Nanobody substitutions against a Sulfurimonas HP0268 domain-containing protein

The target was an HP0268 domain-containing protein from Sulfurimonas, and the sequence used may be one domain of it.

Target sequence: MDLKFARTDLDAKPKKADLAKLDAEVAKNDSIIFYFDRENSHKDLLELQDHYEAMGKSFYMSEVKYGLSDNDYMYQVHIMS

Starting nanobody: QLQLVESGGGLVQAGGSLRLSCTASGRYLVIGWFRQGPGKEREFVARIDWRGGVTYYADSVKGRFTISRDNAKNTLYLQMNSLKSEDTAVYYCAAQGEGGLFEESDNGSWGKGTRVTVSS

In silico complex, binder last:
Amino acid sequence: MDLKFARTDLDAKPKKADLAKLDAEVAKNDSIIFYFDRENSHKDLLELQDHYEAMGKSFYMSEVKYGLSDNDYMYQVHIMS
Amino acid sequence: QLQLVESGGGLVQAGGSLRLSCTASGRYLVIGWFRQGPGKEREFVARIDWRGGVTYYADSVKGRFTISRDNAKNTLYLQMNSLKSEDTAVYYCAAQGEGGLFEESDNGSWGKGTRVTVSS
């Protein structure tokens, strides 16, 4: 699983998301949002979903556009206890 | 570089209300409020996503504080009701950095803070 956080500048390189740090934030919060970059594969996002659902969390994901560009989309992920 | 400018801090009596504002100069995904009281470490208060649909609050402020945003003005608000002396702090507006978290790194965006003093 090779996850990248969303970027707000499409010319920038998306930053790696560390699963251990994500788990720590999820443990501290009853509800939390993450934004993942358009470069993430569906396979990796489904693995992330399986990971949190196995922990008993709810996992909701949708594509959202930041602007008018077709390439300015990202994955909004909402994780709830 | 995203710039965040807070305003609205001041002196208020316990039980009173105050609204903080934070104007952002660019794009962000998640933005929120943190505070640092005297002799304490900075702590999370509330956050909201850029679309305005998903909010989260620290247990200590649930039911008393409301985070909201005005998309047209690119401005974040914190409505603080039923204020207590323990709410006395410098309040900071912050947006998630390049690492996608509110970690204290060079890449996060933080305002200078606005002081709130709650008198008894």
């Amino acid at each position: 699983m090779d996850l990248k956080f969303a970027r707000t500048d499409l010319d920038a390189k998306p930053k790696k998301a560390d699963l251990a740090k994500l788990d720590a934030e999820v443990a501290k919060n009853d509800s939390i949002i993450f934004y993942f970059d358009r470069e993430n594969s569906h396979k990796d996002l489904l693995e992330l979903q399986d990971h949190y659902e196995a922990m008993g969390k709810s996992f909701y994901m949708s594509e959202v556009k930041y602007g008018l560009s077709d390439n300015d989309y990202m994955y909004q992920v909402h994780i709830m206890s | 570089q995203l710039q965040l400018v807070e305003s609205g801090g001041g002196l208020v009596q316990a039980g009173g209300s105050l609204r903080l504002s934070c104007t952002a100069s660019g794009r962000y995904l998640v933005i929120g409020w943190f505070r640092q009281g005297p002799g304490k470490e900075r702590e999370f208060v509330a956050r909201i996503d850029w679309r305005g649909g998903v909010t989260y609050y620290a247990d200590s402020v649930k039911g008393r504080f409301t985070i909201s945003r005005d998309n047209a003005k690119n401005t974040l608000y914190l409505q603080m009701n039923s204020l207590k002396s323990e709410d006395t702090a410098v309040y900071y507006c912050a947006a998630q950095g390049e690492g996608g978290l509110f970690e204290e790194s060079d890449n996060g965006s933080w305002g200078k803070g606005t002081r709130v003093t709650v008198s008894s």

The site on the target included strand residues S31 to Y35, V64 and M74, a helix bearing K21, L22 and E25, and loop residues F5 to T8, K15, N29 and Y66. Numbering runs sequentially along each chain and follows no antibody scheme. All structures and effects on binding were computed, and none was tested experimentally. Each trial was built on and compared with the reference, the best design so far, which was initially the starting nanobody.

Trial 1 made Y56→R in the binder, where the tyrosine had rested against target S31. The variant's engagement with the target was predicted to remain about steady, and the reference was kept. The arginine lay against target N29 instead and hydrogen-bonded to it, apparently trading one contact for another of similar worth.

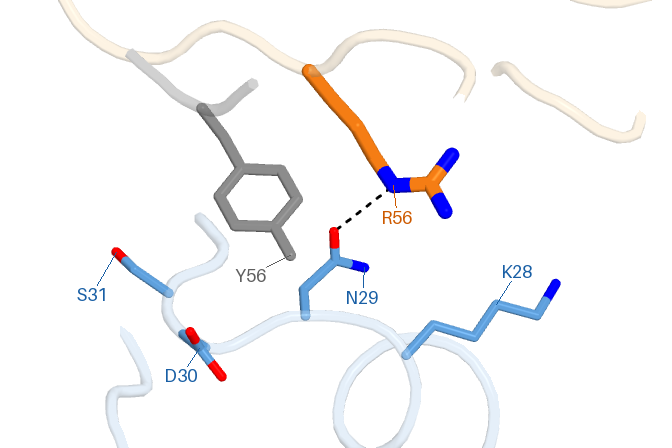
Y56→R near target K28, N29, D30 and S31, with the old side chain gray, the new one orange and target residues blue. In every panel, a dashed line is a polar contact in that particular model; the text follows the consensus of the predictions, so the two can differ.

Trial 2, R47→M, replaced a binder arginine that only grazed target N29, S31 and I32. In the model, this rendered the binder far less potent at binding. The variant could not be placed reliably, and the arginine's sparse contacts did not explain so large a loss.

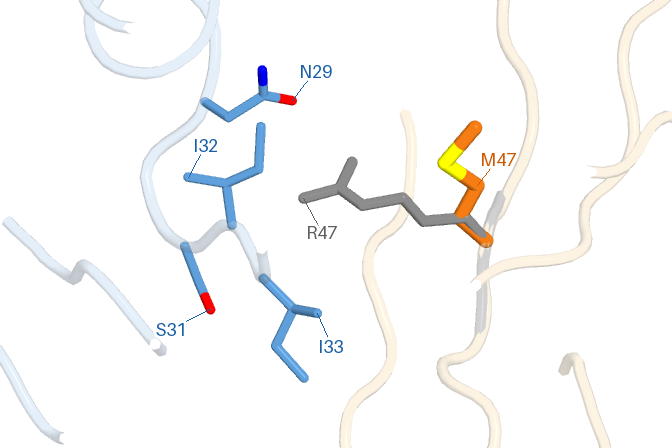
R47→M laid onto the reference pose, near target N29, S31, I32 and I33.

Trial 3 tested R27→F. The binder's arginine had lain against target T8 and Y66, hydrogen-bonded to the T8 backbone and formed a salt bridge with D72. The computed effect on binding was negative. No dependable pose emerged, but phenylalanine can make neither polar interaction, which may account for the decline.

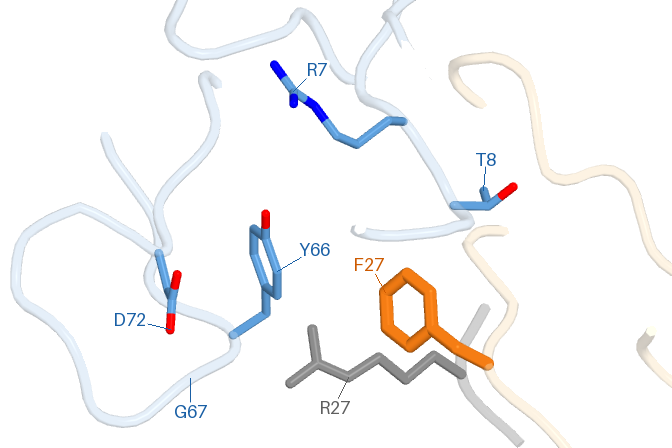
R27→F near target R7, T8, Y66, G67 and D72.

Trial 4, E98→F, changed a binder glutamate that leaned on target K15 and formed a salt bridge with it. In silico, the substitution lowered affinity sharply. The binding mode was uncertain, though exchanging a charge pair for a bulky ring was a plausible cause.

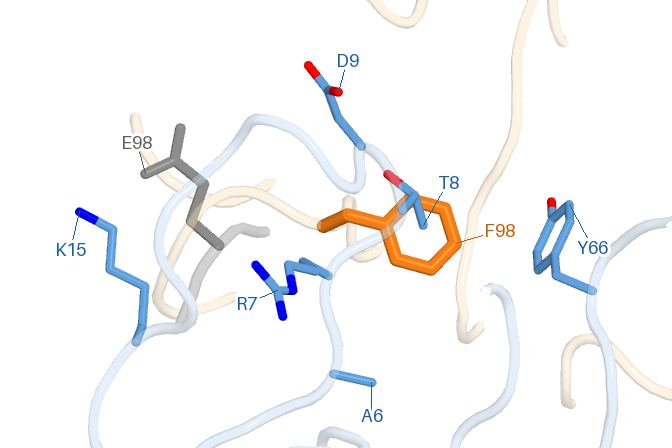
E98→F laid onto the reference pose, near target A6 to D9, K15 and Y66.

Trial 5 combined W50→M/Y56→L. The binder's tryptophan had touched target Y35, K65 and Y66, and its tyrosine target S31. The modeled interaction was essentially undisturbed, and the reference stood. The methionine retained only Y66, the leucine met target N29, and binder E104 gained a salt bridge with target K21. That bridge may have offset the lost packing, although the two substitutions could not be judged separately.

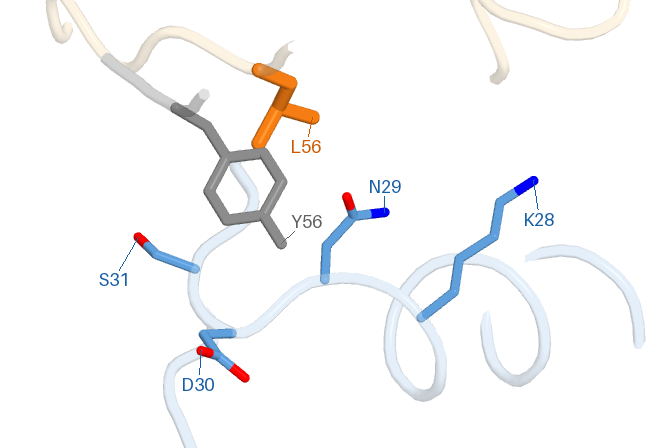
Y56→L near target K28, N29, D30 and S31.

Trial 6, R47→E/Y56→F, altered the binder arginine that brushed target N29, S31 and I32, along with the tyrosine beside S31. Engagement was predicted to fade, and the pose was unresolved. Either the charge reversal or the missing hydroxyl could have been responsible.

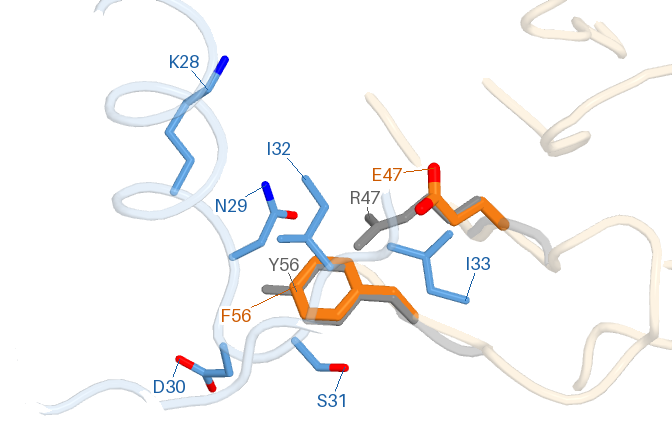
R47→E/Y56→F laid onto the reference pose, near target K28 to I33.

Trial 7 made Y28→P/V54→T. The backbone of binder Y28 had hydrogen-bonded to target Y66, while V54 sat against target I33 and H78. The pair was expected to leave the binder much less potent, and it gave no reliable complex. Proline may have distorted its loop, or threonine's hydroxyl may have been ill suited to the nonpolar I33.

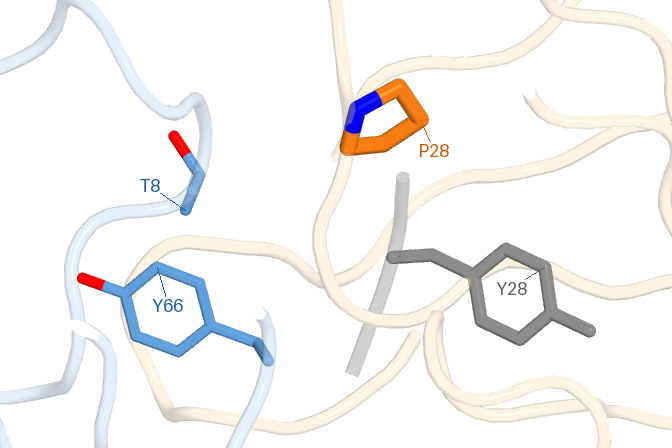
Y28→P near target T8 and Y66.

Trial 8, D49→F, replaced a binder aspartate that touched target Y35 and hydrogen-bonded to it. The predicted effect on binding was negative. Without a trustworthy pose, loss of the hydrogen bond and crowding by the ring remained only possible explanations.

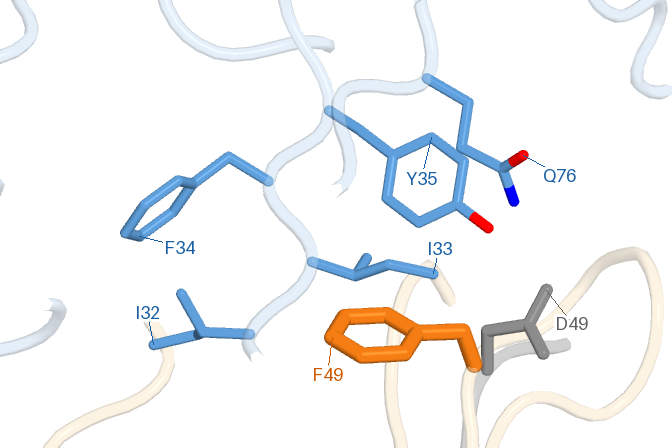
D49→F laid onto the reference pose, near target I32 to Y35 and Q76.

Trial 9 tested R47→W at the binder position lightly touching target N29, S31 and I32. The substitution lowered the computed affinity, and the new contacts could not be established. A large aromatic side chain apparently could not stand in for the arginine.

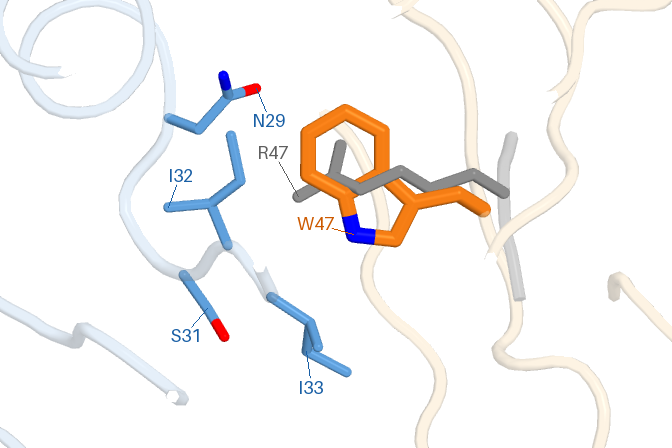
R47→W near target N29, S31, I32 and I33.

Trial 10, E98→W, replaced the binder glutamate paired with target K15. The modeled interaction was severely undermined, with no well-defined pose. The result matched that for phenylalanine, suggesting that this position needed its negative charge, had little room for a ring, or both.

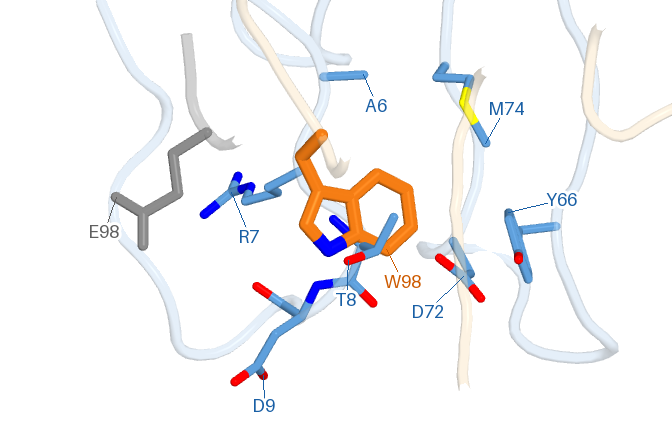
E98→W laid onto the reference pose, near target A6 to D9, Y66, D72 and M74.

Trial 11 combined R47→N/D49→G, shortening the binder arginine near target N29, S31 and I32 and removing the side chain bonded to target Y35. Predicted engagement faded greatly, and the variant's placement was unclear. Both positions had been sensitive to single substitutions, so either could have contributed.

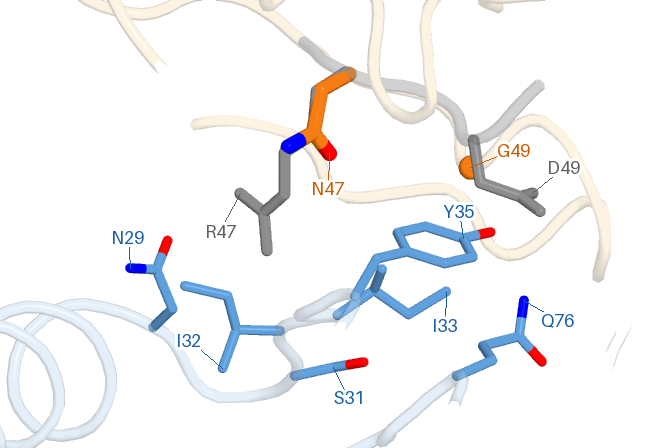
R47→N/D49→G laid onto the reference pose, near target N29, S31, I32, I33, Y35 and Q76.

Trial 12, D49→E, lengthened the binder's acidic partner for target Y35. The binder was predicted to be neither appreciably more nor less potent, so the starting design remained the reference. The glutamate left Y35 for target I33, and binder Y56 lost touch with target S31. Since glutamate was tolerated where phenylalanine was not, charge or modest bulk may have mattered more than that particular hydrogen bond.

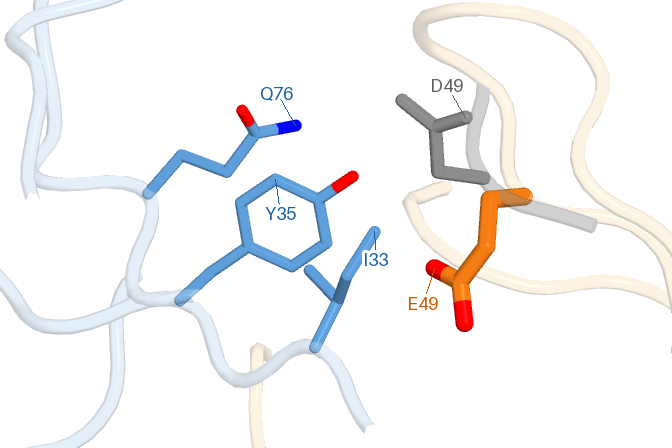
D49→E near target I33, Y35 and Q76.

Trial 13 made G97→L/L101→F in the binder's third binding loop, CDR3. The glycine had no lasting target contact, while the leucine lay against target F5, E25 and F34. The computed effect on binding was positive, and this variant became the reference. Binder L97 made a backbone hydrogen bond to target T8, and F101 kept the old leucine's partners while adding target K21 and L22. The larger ring plausibly filled the space between the target's phenylalanines and its helix more completely, but this trial could not apportion the credit.

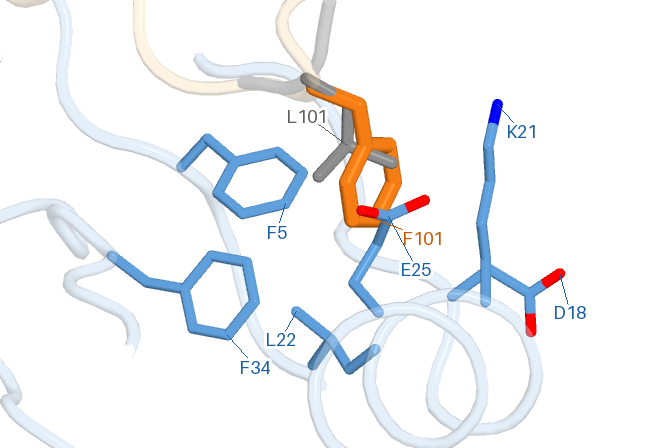
L101→F near target F5, D18, K21, L22, E25 and F34.

Trial 14, N107→Y, changed a binder residue that had no persistent contact with the target. In silico, affinity rose, and the substitution was carried forward. The tyrosine made no steady contact either. Elsewhere, binder R27 and Y56 gained hydrogen bonds to the backbones of target Y66 and S31, respectively, and binder F102 settled against target I32. Binder R27 gave up its salt bridge to target D72, Y28 its bond to target Y66, and L29 its contact with target T8. The benefit was presumably indirect, perhaps arising from the shape of the loop.

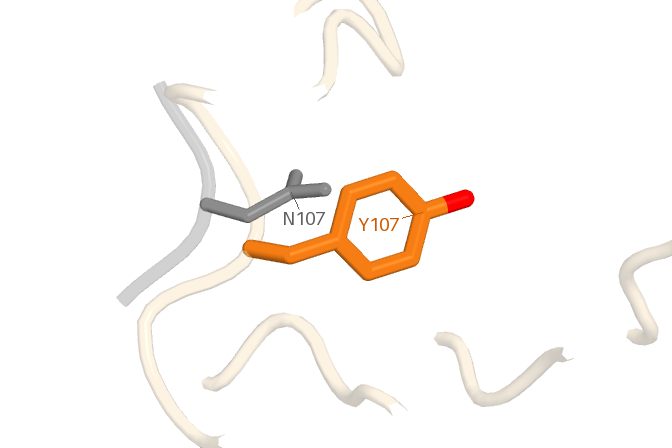
N107→Y, with no target residue close enough to be drawn.

Trial 15 tested G100→R, where the binder's glycine had just skimmed target F5 and F34. The predicted interaction was greatly reinforced, and the variant became the reference. The arginine lay along target K15, and binder R27 lost its hydrogen bond to the target Y66 backbone. Bringing two positive charges together is normally unfavorable, so the contacts did not readily explain the gain. Packing between the long side chains, or a stiffer loop without glycine, may have outweighed the repulsion.

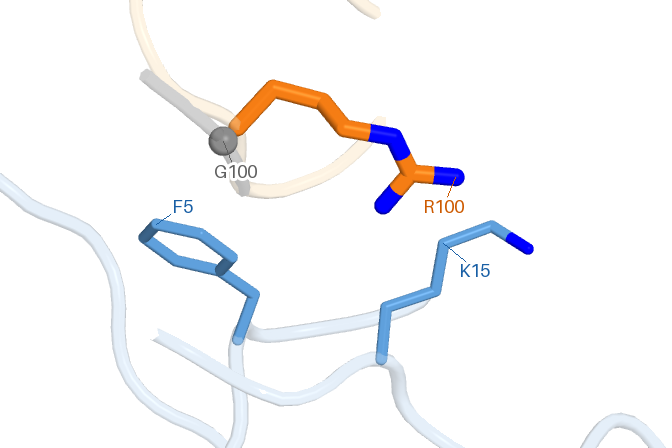
G100→R near target F5 and K15.

Trial 16, L97→G, restored the starting residue where the binder's leucine now only grazed target T8. Engagement was predicted to fade sharply, so leucine stayed. Glycine made a backbone hydrogen bond to T8, binder R27 regained target T8 and D72, and Y28 bonded to target Y66 again. However, binder D49, W50 and E98 lost contact with target I33, V64 and R7, respectively. This isolated leucine's value in the current background and suggested that it worked by shaping the loop, since the backbone bond did not require it.

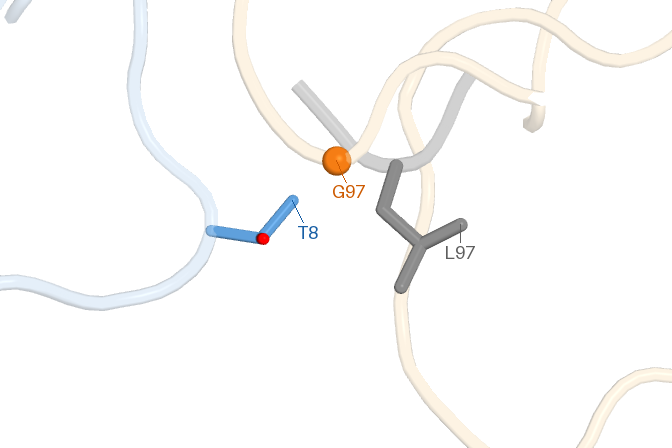
L97→G near target T8.

Trial 17 made F102→M, replacing a binder ring seated on target I32 and F34. In the model, this rendered the binder far less potent, and it was not kept. Methionine found no stable contact, while binder D49 lost target I33 and Y56 lost target I32. The earlier links from binder R27, Y28 and L29 to target D72, Y66 and T8 returned. A flat, rigid ring probably covered the hydrophobic strand in a way that a flexible chain could not.

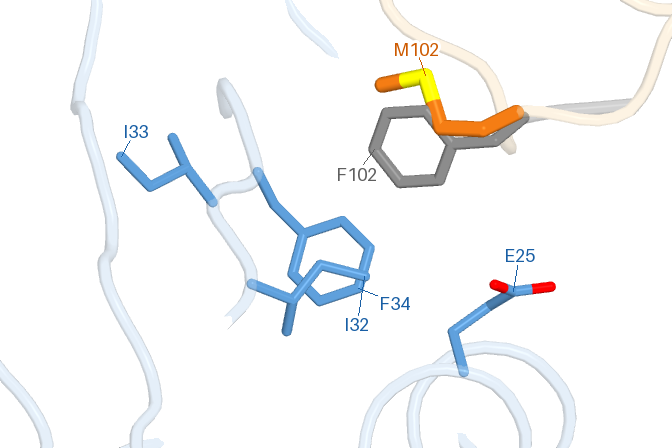
F102→M near target E25, I32, I33 and F34.

Trial 18, W50→F, changed a binder tryptophan that now hydrogen-bonded to target Y35 and pressed against Y35, V64 and Y66. The computed effect on binding was strongly negative, and the reference was retained. Phenylalanine touched target Y35, Y66 and M74 but lacked the hydrogen bond and the V64 contact. Binder L29, D49 and F101 lost target Y35, I33 and F34, respectively, while the earlier links from R27, Y28 and L29 reappeared. The indole's size and NH group seemed important to this arrangement. Methionine had been tolerated alongside Y56→L in trial 5, where there was no such bond to lose, so the requirement may depend on context.

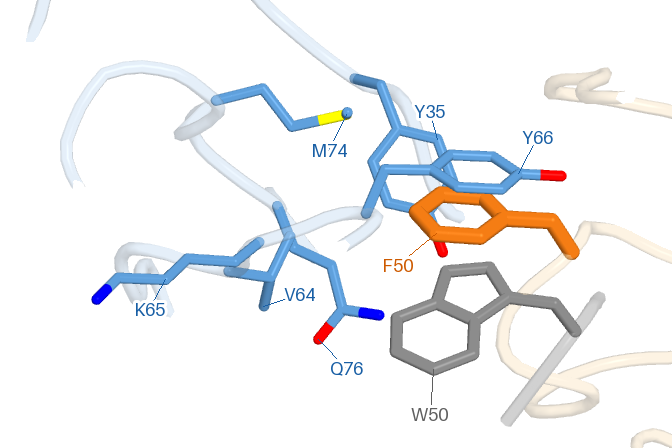
W50→F near target Y35, V64, K65, Y66, M74 and Q76.

The best design overall came from trial 15. It carried G97→L/G100→R/L101→F/N107→Y and was predicted to bind far better than the start.

Final sequence: QLQLVESGGGLVQAGGSLRLSCTASGRYLVIGWFRQGPGKEREFVARIDWRGGVTYYADSVKGRFTISRDNAKNTLYLQMNSLKSEDTAVYYCAAQLEGRFFEESDYGSWGKGTRVTVSS

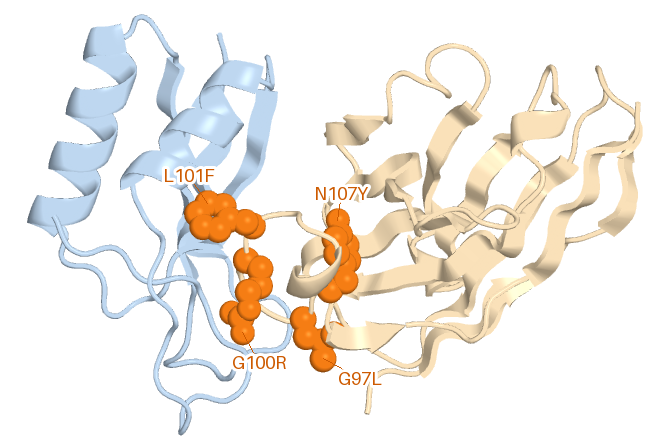
The whole final complex, with the target pale blue, the binder pale orange and side chains that differ from the start as orange spheres.

The predictions favored a binder that covered the target's I32 to Y35 strand and its surroundings with aromatic side chains. The clearest cases were binder F102 on target I32 and F34, and W50 on target Y35, V64 and Y66. Binder F101 spanned target F5, F34 and the helix, though it was never tested alone. The predictions also favored leucine at binder position 97, arginine at 100 and tyrosine at 107, possibly in part for their influence on loop shape.

In the starting background, the predictions favored arginine at binder positions 27 and 47, an acidic residue at 49 and glutamate at 98, while position 56 tolerated some variation. They argued against aromatic rings at those charged positions, methionine at 47 and the Y28→P/V54→T pair, and later against trimming W50, L97 or F102. Individual polar contacts were a poor guide: the salt bridge from binder R27 to target D72 was absent from the best design and returned in variants predicted to bind far more weakly.